# Nanobody mutations at the surface of the protease Prp

A glutamate on one helix stands out at this site on Prp, the ribosomal processing cysteine protease from Sporolactobacillaceae. The starting nanobody (VHH), 125 residues long, meets it with arginine, tyrosine and phenylalanine, while its CDR3 loop extends over a neighbouring hydrophobic patch.

Target sequence: MIQVQVKRTHERELQTVTITGHAEAGPYGYDLICAGVSAVTFGAVNAVEELCGVALDIEQSEDGGYLSCSIPESIQNNSREQVTLLLEGMLSSLRTIEASYSEHIQVNDRQGGGKRA

Starting nanobody: QVQLVESGGGVVQPGRSLRLSCAASGSVRSINTMGWYRQAPGKQRELVASIFRKSSRTNYADSVKGRFTISRDNSKNTMYLQMNSLKPEDTAVYYCYARVFEAKGGSFPKIRTYWGQGTQVTVSS

In silico complex, binder last:
């Protein structure tokens, strides 16, 4: 199962998205859920850098199955709003996948989920 | 894997120009984005400019817009930063970076960032 963990500031602003695990929705190399999650995630990371001129802080395991994307603390406020919109769009897409494939992916947004879940 | 080697830094007077180069080697076809960060003493590292492999879209920090130009020579796998009208506040170590999206079957793909060792640019009279 893929786990998506959302971390927000005390003020509920998006800070970090962490994606772990495997969908286990098909044979190795043919997992369509894993492929879909990867496409949404890579698309969003690229869009943030290409459209906003911001490189996200990326942490990954060498073995795969762990990716953490954080908004840099040095970011200007105007750029933060644009980056946040793209990452919230990423989360919306991941929740759309979760809605159809809840056995393979779970989105956990506890700090922001009280009024948005 | 990707290796990055910067060159072209130095000491120049205000208003002069420098051209930085970043030569990439290794798995260069995997590169999605290249660009430059800089870090002045006591400050956080900031993005200066970036260029995308597929779209050729470029981005610039507001502080360098109109003065700096990023470009690529695909035949040499080399990226350049032309820095015109240099100011003392441009003084920093400049780092080339490359972002690579590595696909692996069945597992979540990797997003890797590779860095050069940095080249010093000093603008002073």
């Amino acid at each position: 199962m893929i786990q998506v963990q959302v971390k927000r500031t005390h003020e509920r602003e998006l800070q970090t998205v962490t994606i772990t695990g495997h969908a286990e929705a098909g044979p190795y190399g043919y997992d369509l859920i894993c492929a879909g999650v990867s496409a949404v995630t890579f698309g969003a990371v690229n869009a943030v850098e290409e459209l906003c001129g911001v490189a996200l802080d990326i942490e990954q395991s060498e073995d795969g199955g762990y990716l953490s994307c954080s908004i840099p603390e040095s970011i200007q406020n105007n750029s933060r709003e644009q980056v946040t919109l793209l990452l919230e769009g990423m989360l919306s897409s991941l929740r759309t996948i979760e809605a159809s494939y809840s056995e393979h992916i779970q989105v956990n947004d506890r700090q922001g989920g009280g009024k948005r879940a | 894997q990707v290796q990055l080697v910067e060159s072209g830094g130095g000491v120049v007077q205000p208003g002069r120009s420098l051209r930085l180069s970043c030569a990439a080697s290794g798995s260069v076809r995997s590169i999605n984005t290249m660009g430059w960060y800089r870090q002045a003493p006591g400050k956080q590292r900031e993005l200066v400019a970036s260029i995308f492999r597929k779209s050729s879209r470029t981005n610039y920090a507001d502080s360098v817009k109109g003065r700096f130009t990023i470009s690529r020579d695909n035949s040499k796998n080399t990226m350049y930063l032309q820095m015109n009208s240099l100011k003392p506040e441009d003084t920093a170590v400049y780092y080339c970076y490359a972002r690579v999206f590595e696909a692996k079957g069945g597992s979540f793909p990797k997003i890797r960032t590779y860095w050069g060792q940095g080249t010093q640019v000093t603008v002073s009279s």

That glutamate is target E49. Numbering runs sequentially along each chain, without an antibody scheme. Every structure and effect here comes from structure prediction, and no binding has been measured. Each variant is compared with the parent, the best design up to that point.

## Y97→F

What happens when Y97→F removes a hydroxyl from the binder's CDR3?

Result: The variant comes out level with the parent in the prediction and is not kept. Tyrosine hydrogen-bonds to target E49 and lies against it, whereas phenylalanine makes no lasting contact. The bond seems dispensable, perhaps because binder R99 also engages E49.

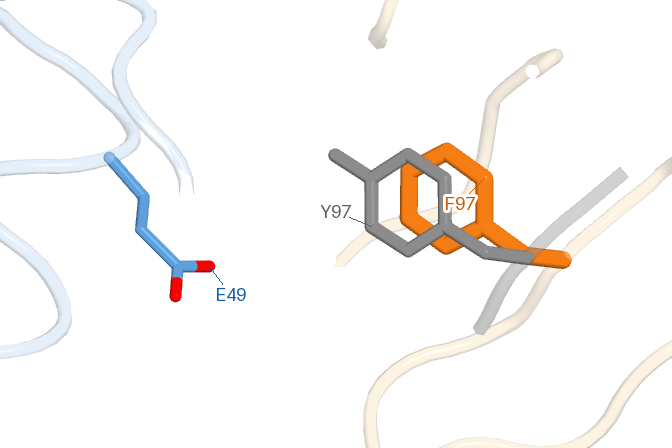
Y97→F beside target E49, with the old side chain gray, the new one orange and target residues blue. Here and below, any dashes link polar atoms that lie close in one sampled model; some don't hold up in repeat predictions, and the text doesn't count them.

## G106→D

How does G106→D, an added acid in CDR3, fare?

Result: The prediction hardly moves, and the parent stays. Glycine only grazes target C34. Aspartate also brushes target D63 and G64, apparently too lightly to matter.

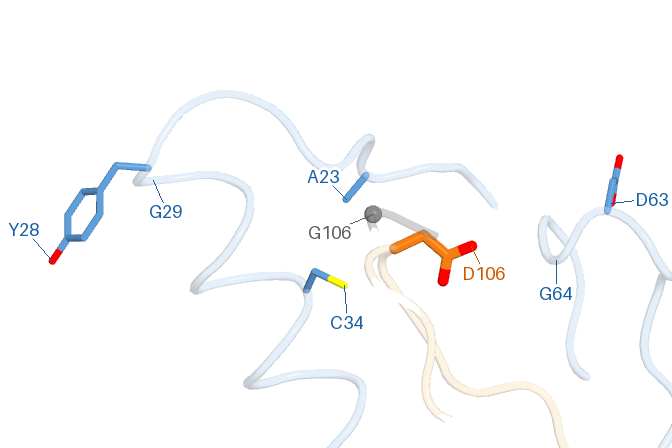
G106→D with target C34, D63 and G64.

## S55→N

What does S55→N do in CDR2?

Result: It finishes about even, so serine remains. Both side chains hydrogen-bond to target E50, suggesting that either donor serves. Elsewhere, binder F108 trades contact with target L67 for C34.

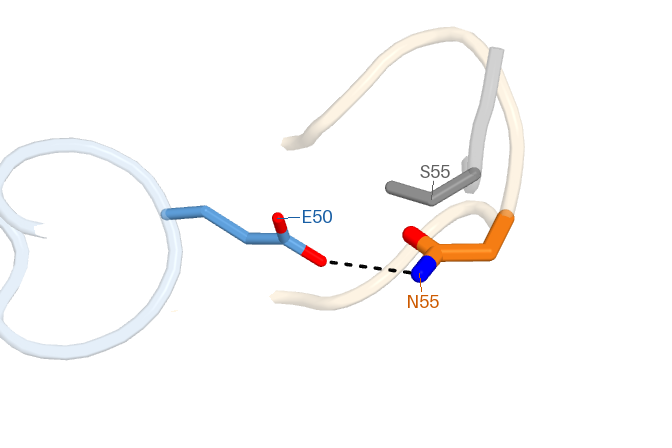
S55→N beside target E50.

## G105→A

Does the methyl group of G105→A change anything in CDR3?

Result: The two designs are predicted to be level, and glycine stays. Neither residue touches the target consistently, so the methyl probably has little to act on.

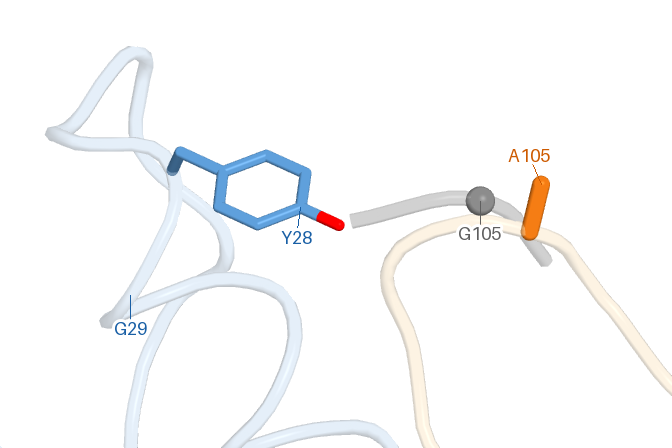
G105→A near target Y28 and G29.

## Y97→D

What if Y97→D replaces the CDR3 ring with a short acid?

Result: This is another tie, and it is not adopted. Like phenylalanine, aspartate gives up tyrosine's contacts with target E49. In this parent, neither ring nor hydroxyl appears essential.

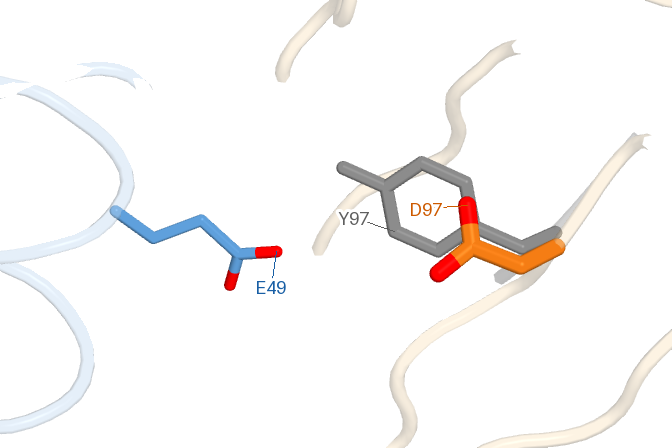
Y97→D beside target E49.

## I111→E

How does the design respond to I111→E in CDR3?

Result: It comes out behind in the prediction and is discarded. Isoleucine nestles against target F42, V45, I58 and L67, with a backbone hydrogen bond to Q60. With glutamate, the model cannot place the binder reliably. Burying a charge among these nonpolar side chains is likely costly.

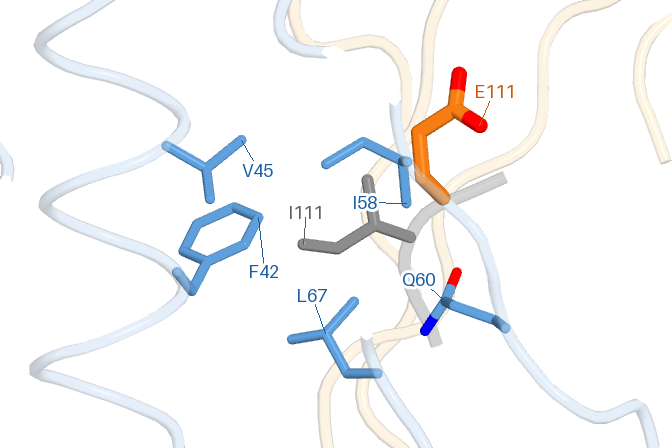
I111→E with target F42, V45, I58, Q60 and L67.

## F108→Y

What comes of F108→Y, which gives a CDR3 ring a hydroxyl?

Result: Neither design leads, so the parent stands. Phenylalanine rests on target I19, V37 and L67. Tyrosine keeps I19, touches G65 and hydrogen-bonds to the backbone of T20 and G21. The polar gains may simply offset the lost hydrophobic contact.

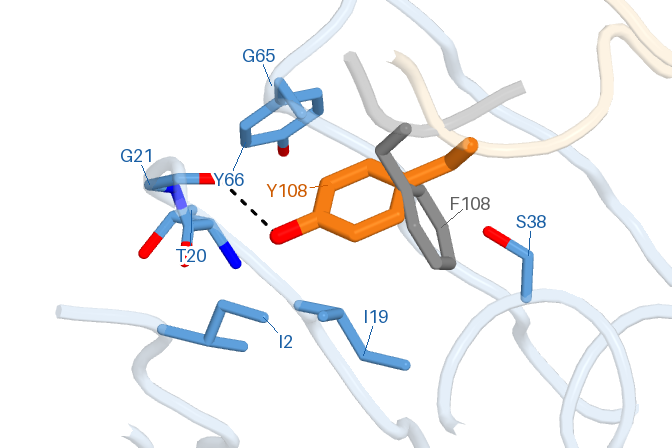
F108→Y with target I19, T20, G21 and G65.

## R57→F

Where does R57→F, in CDR2, leave the design?

Result: The prediction puts it behind, and arginine stays. Arginine lies along target E50 and L51 and hydrogen-bonds to the E50 backbone, while the variant has no dependable binding arrangement. Phenylalanine offers neither a donor nor a positive charge, which plausibly matters beside an acidic helix.

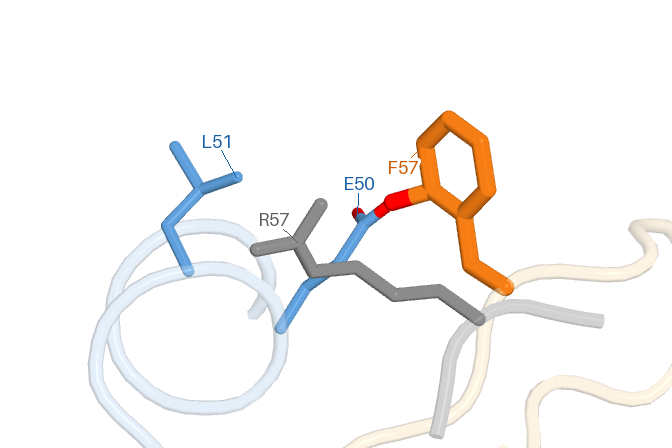
R57→F with target E50 and L51.

## N32→D

What follows when N32→D turns a CDR1 amide into an acid?

Result: The variant falls behind and is dropped. Asparagine hydrogen-bonds to target N46, but with aspartate the binder's placement becomes uncertain. The shapes are similar, so the likely cause is the lost donor or a negative charge facing a helix that carries E49 and E50.

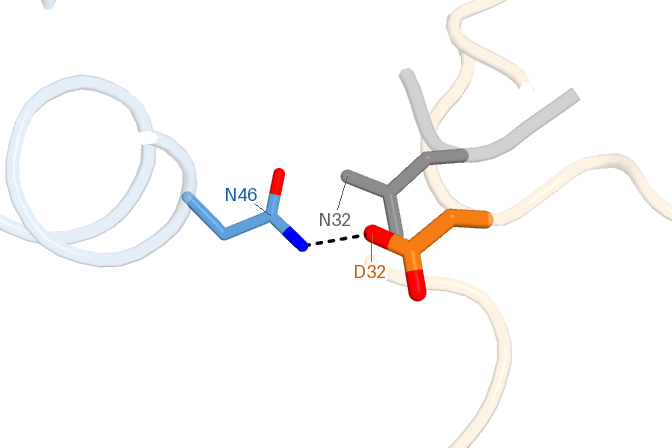
N32→D beside target N46.

## F101→W

How does the larger CDR3 ring of F101→W compare?

Result: It comes out level and is not carried forward. Tryptophan keeps phenylalanine's contacts with target F42 and N46 and reaches V45. Meanwhile binder I111 loses V45, and binder K110 loses its hydrogen bond to the target E62 backbone. Contact seems merely redistributed.

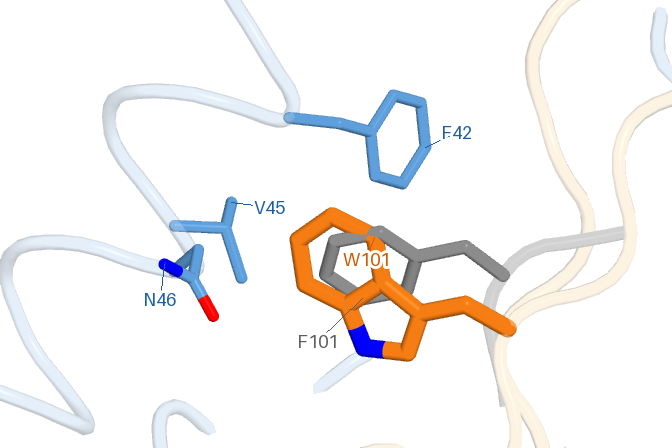
F101→W with target F42, V45 and N46.

## K104→G

What is the effect of removing a CDR3 side chain with K104→G?

Result: The prediction is essentially unchanged, and so is the parent. Neither residue holds on to the target. Binder D62 and S107 gain hydrogen bonds to target Q76 and H22 respectively, and binder F108 leaves target L67, with no net benefit.

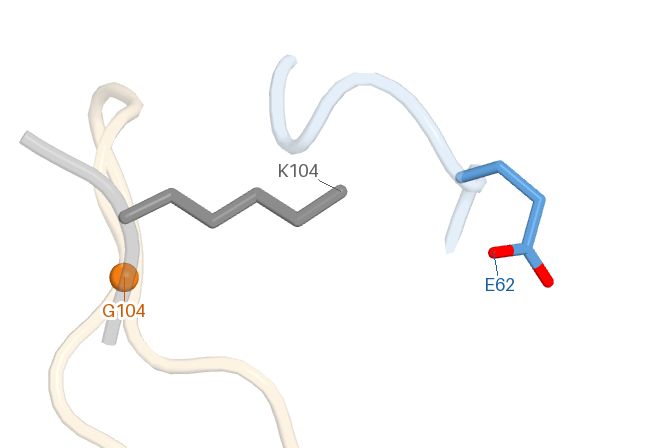
K104→G near target E62.

## N59→G

And what of removing a CDR2 side chain with N59→G?

Result: The variant comes out ahead in the prediction and becomes the parent. Asparagine hydrogen-bonds to the backbone of target E49 and E50 and touches G53, while glycine only skims the glutamates.

The gains appear elsewhere: binder T33 hydrogen-bonds to target N46, binder S50 to target E49, and framework L47 meets target V54, although binder I111 loses target V45. Removing the side chain may let this face of the nanobody settle closer to the helix.

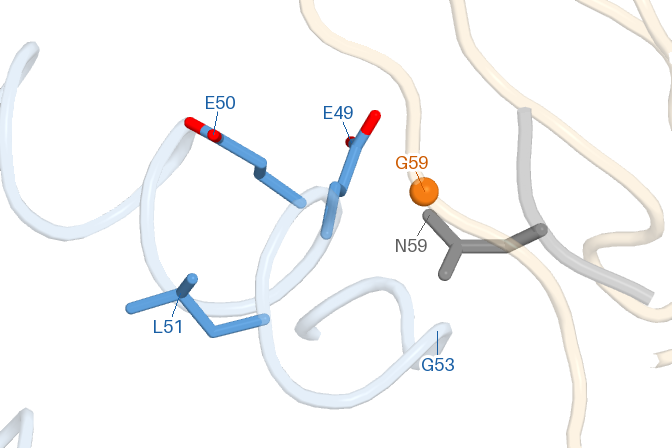
N59→G with target E49, E50 and G53.

## G59→A

What does G59→A, one methyl at the same CDR2 position, do?

Result: It trails the new parent, so glycine is retained. Alanine presses on target E50, which glycine only skims, and binder R112 gains a salt bridge to target E62. Those additions do not explain a setback, but even a methyl may hinder a close approach.

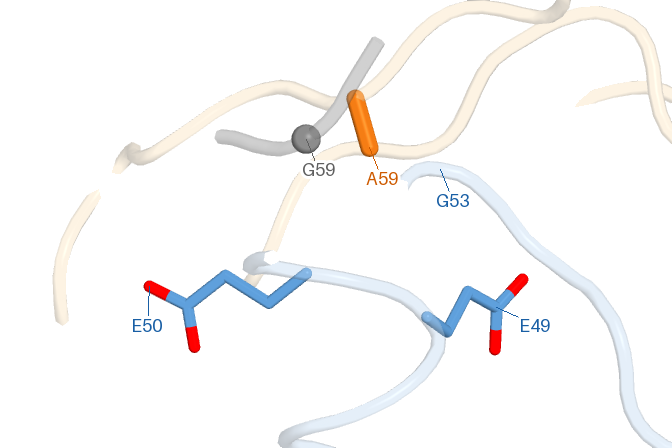
G59→A with target E49, E50 and G53.

## T33→E

How does T33→E play out in CDR1?

Result: The variant comes out far behind in the prediction and is rejected. Threonine hydrogen-bonds to target N46, whereas glutamate leaves the complex without a trustworthy arrangement. A longer, negative side chain probably crowds the helix and is repelled by target E49.

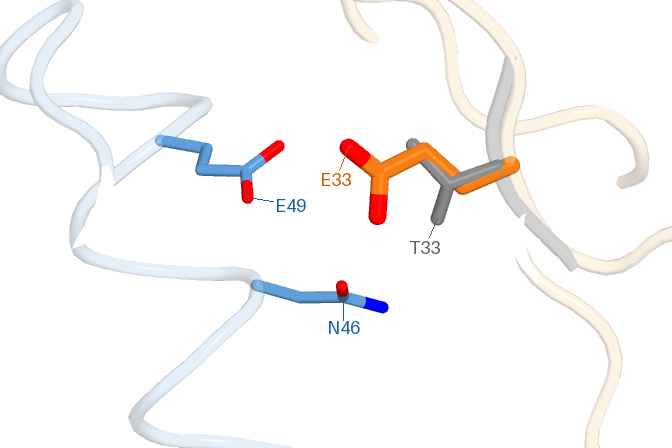
T33→E laid onto the parent's pose, with target N46 and E49.

## G105→N

What happens with G105→N in CDR3?

Result: This one lands behind, and glycine stays. In this parent glycine brushes target Y28 and G29. Asparagine makes no lasting contact, and binder F108 loses target G64 and Y66. The loop may be disturbed, though alanine's tolerance in the earlier parent argues against a strict need for glycine.

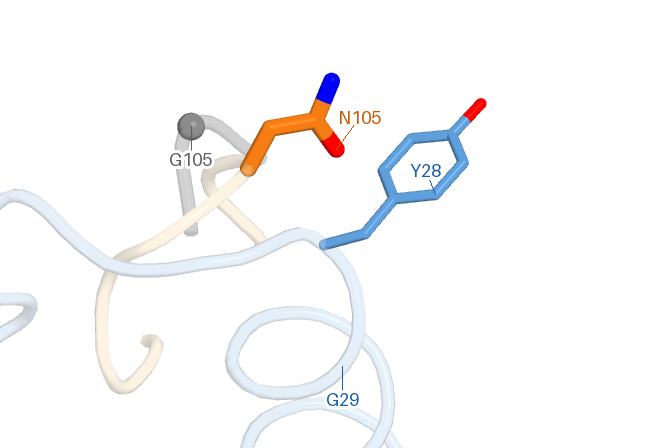
G105→N near target Y28 and G29.

## K110→I

How does K110→I, a swap from charged to hydrophobic in CDR3, turn out?

Result: It moves ahead in the prediction and is the next parent. Lysine by now only leans on target Q60, without its original salt bridge to E62. Isoleucine sits against target G64, while binder S107 gains packing and a hydrogen bond with target H22, and binder R112 bonds to the target E62 backbone. The branched side chain may steady the loop for its neighbours.

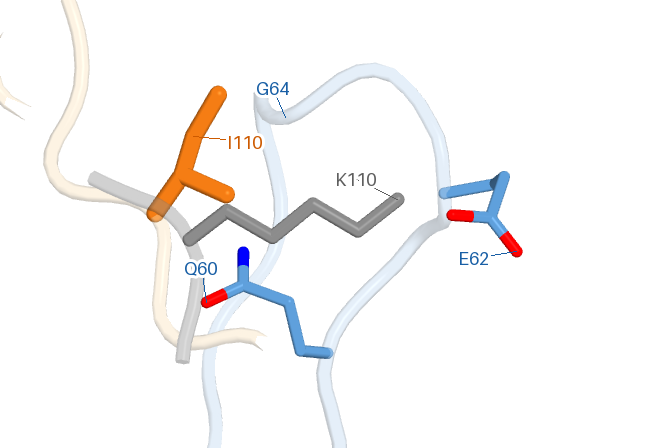
K110→I with target Q60, E62 and G64.

## G59→R

What does G59→R, a long positive side chain in CDR2, bring?

Result: It ends up far behind, leaving the parent in place. Glycine just grazes target E49 and E50, and with arginine no reliable complex emerges. The charge would seem to suit those glutamates, so lack of room is the likelier problem, in keeping with glycine outdoing both alanine and asparagine.

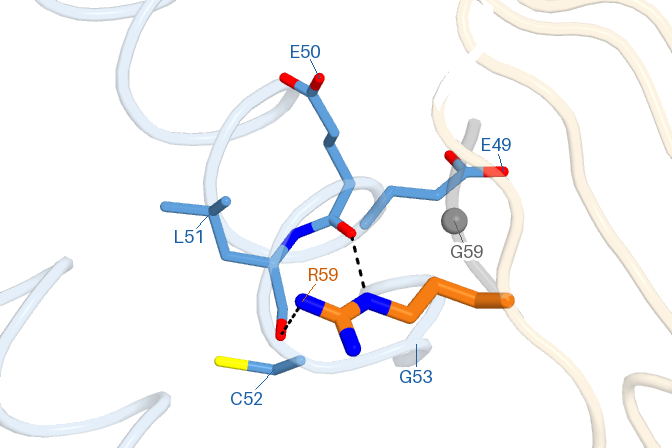
G59→R with target E49, E50 and G53.

## F108→A

What happens when F108→A trims a CDR3 ring to a methyl?

Result: The variant comes out ahead in the prediction and is kept. In this parent, phenylalanine spans target I19 to G21 and G64 to L67. Alanine retains only the first stretch, but forms a backbone-to-backbone hydrogen bond with target G21.

Binder G106 gains a backbone bond to target D31 and binder P109 reaches target I19 and T41, while binder S107 loses target H22. Without a bulky ring, whether phenylalanine or tyrosine, the loop can probably lie closer to the target.

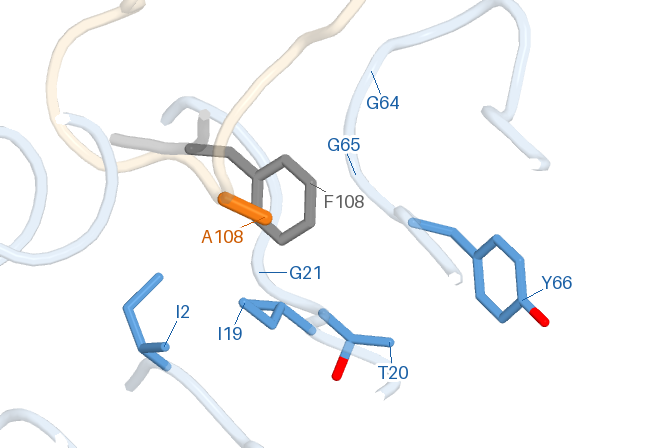
F108→A with target I19, T20, G21, G64, G65 and Y66.

## The design with N59→G/K110→I/F108→A

The best design overall carries N59→G/K110→I/F108→A. It comes out far ahead of the start in the prediction, with a confidently modelled interface.

Final nanobody: QVQLVESGGGVVQPGRSLRLSCAASGSVRSINTMGWYRQAPGKQRELVASIFRKSSRTGYADSVKGRFTISRDNSKNTMYLQMNSLKPEDTAVYYCYARVFEAKGGSAPIIRTYWGQGTQVTVSS

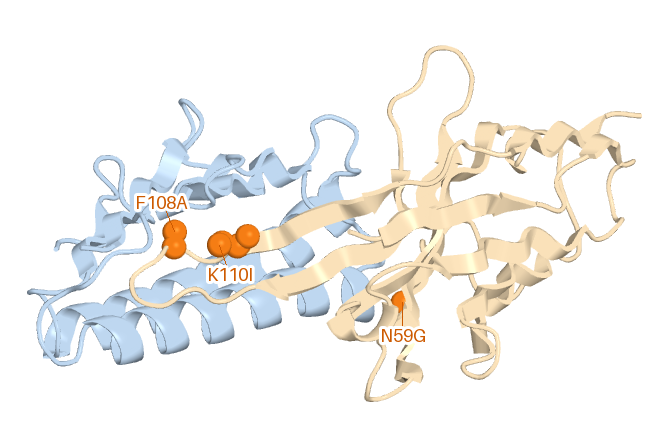
The final complex, with the target pale blue, the binder pale orange and side chains that differ from the start as orange spheres.

## What does this target want from a binder?

At the helix bearing target N46, E49 and E50, the predictions favor hydrogen-bond donors and well-placed positive charges. Binder N32 and T33 meet N46, R57 pairs with E50, and S50 and R99 engage E49. Binder L47, F52 and F101 add packing, though these roles, like those of S50 and R99, rest largely on modelled contacts. Glycine at binder 59 appears to make room for this face.

Over the hydrophobic patch around target F42, I58 and L67, they favor nonpolar binder P109 and I111. Isoleucine at binder 110 and a small alanine at 108 accompany a CDR3 whose backbone bonds to target G21, D31 and Q60. Binder positions 55, 97, 101, 104 and 106 tolerate the substitutions tried, without gain.

The predictions argue against acids at binder 32, 33 and 111, phenylalanine at 57, asparagine at 105, and any of the side chains tried at 59. At positions 59 and 108, they favor giving up side-chain contacts where neighbouring residues can then reach the target.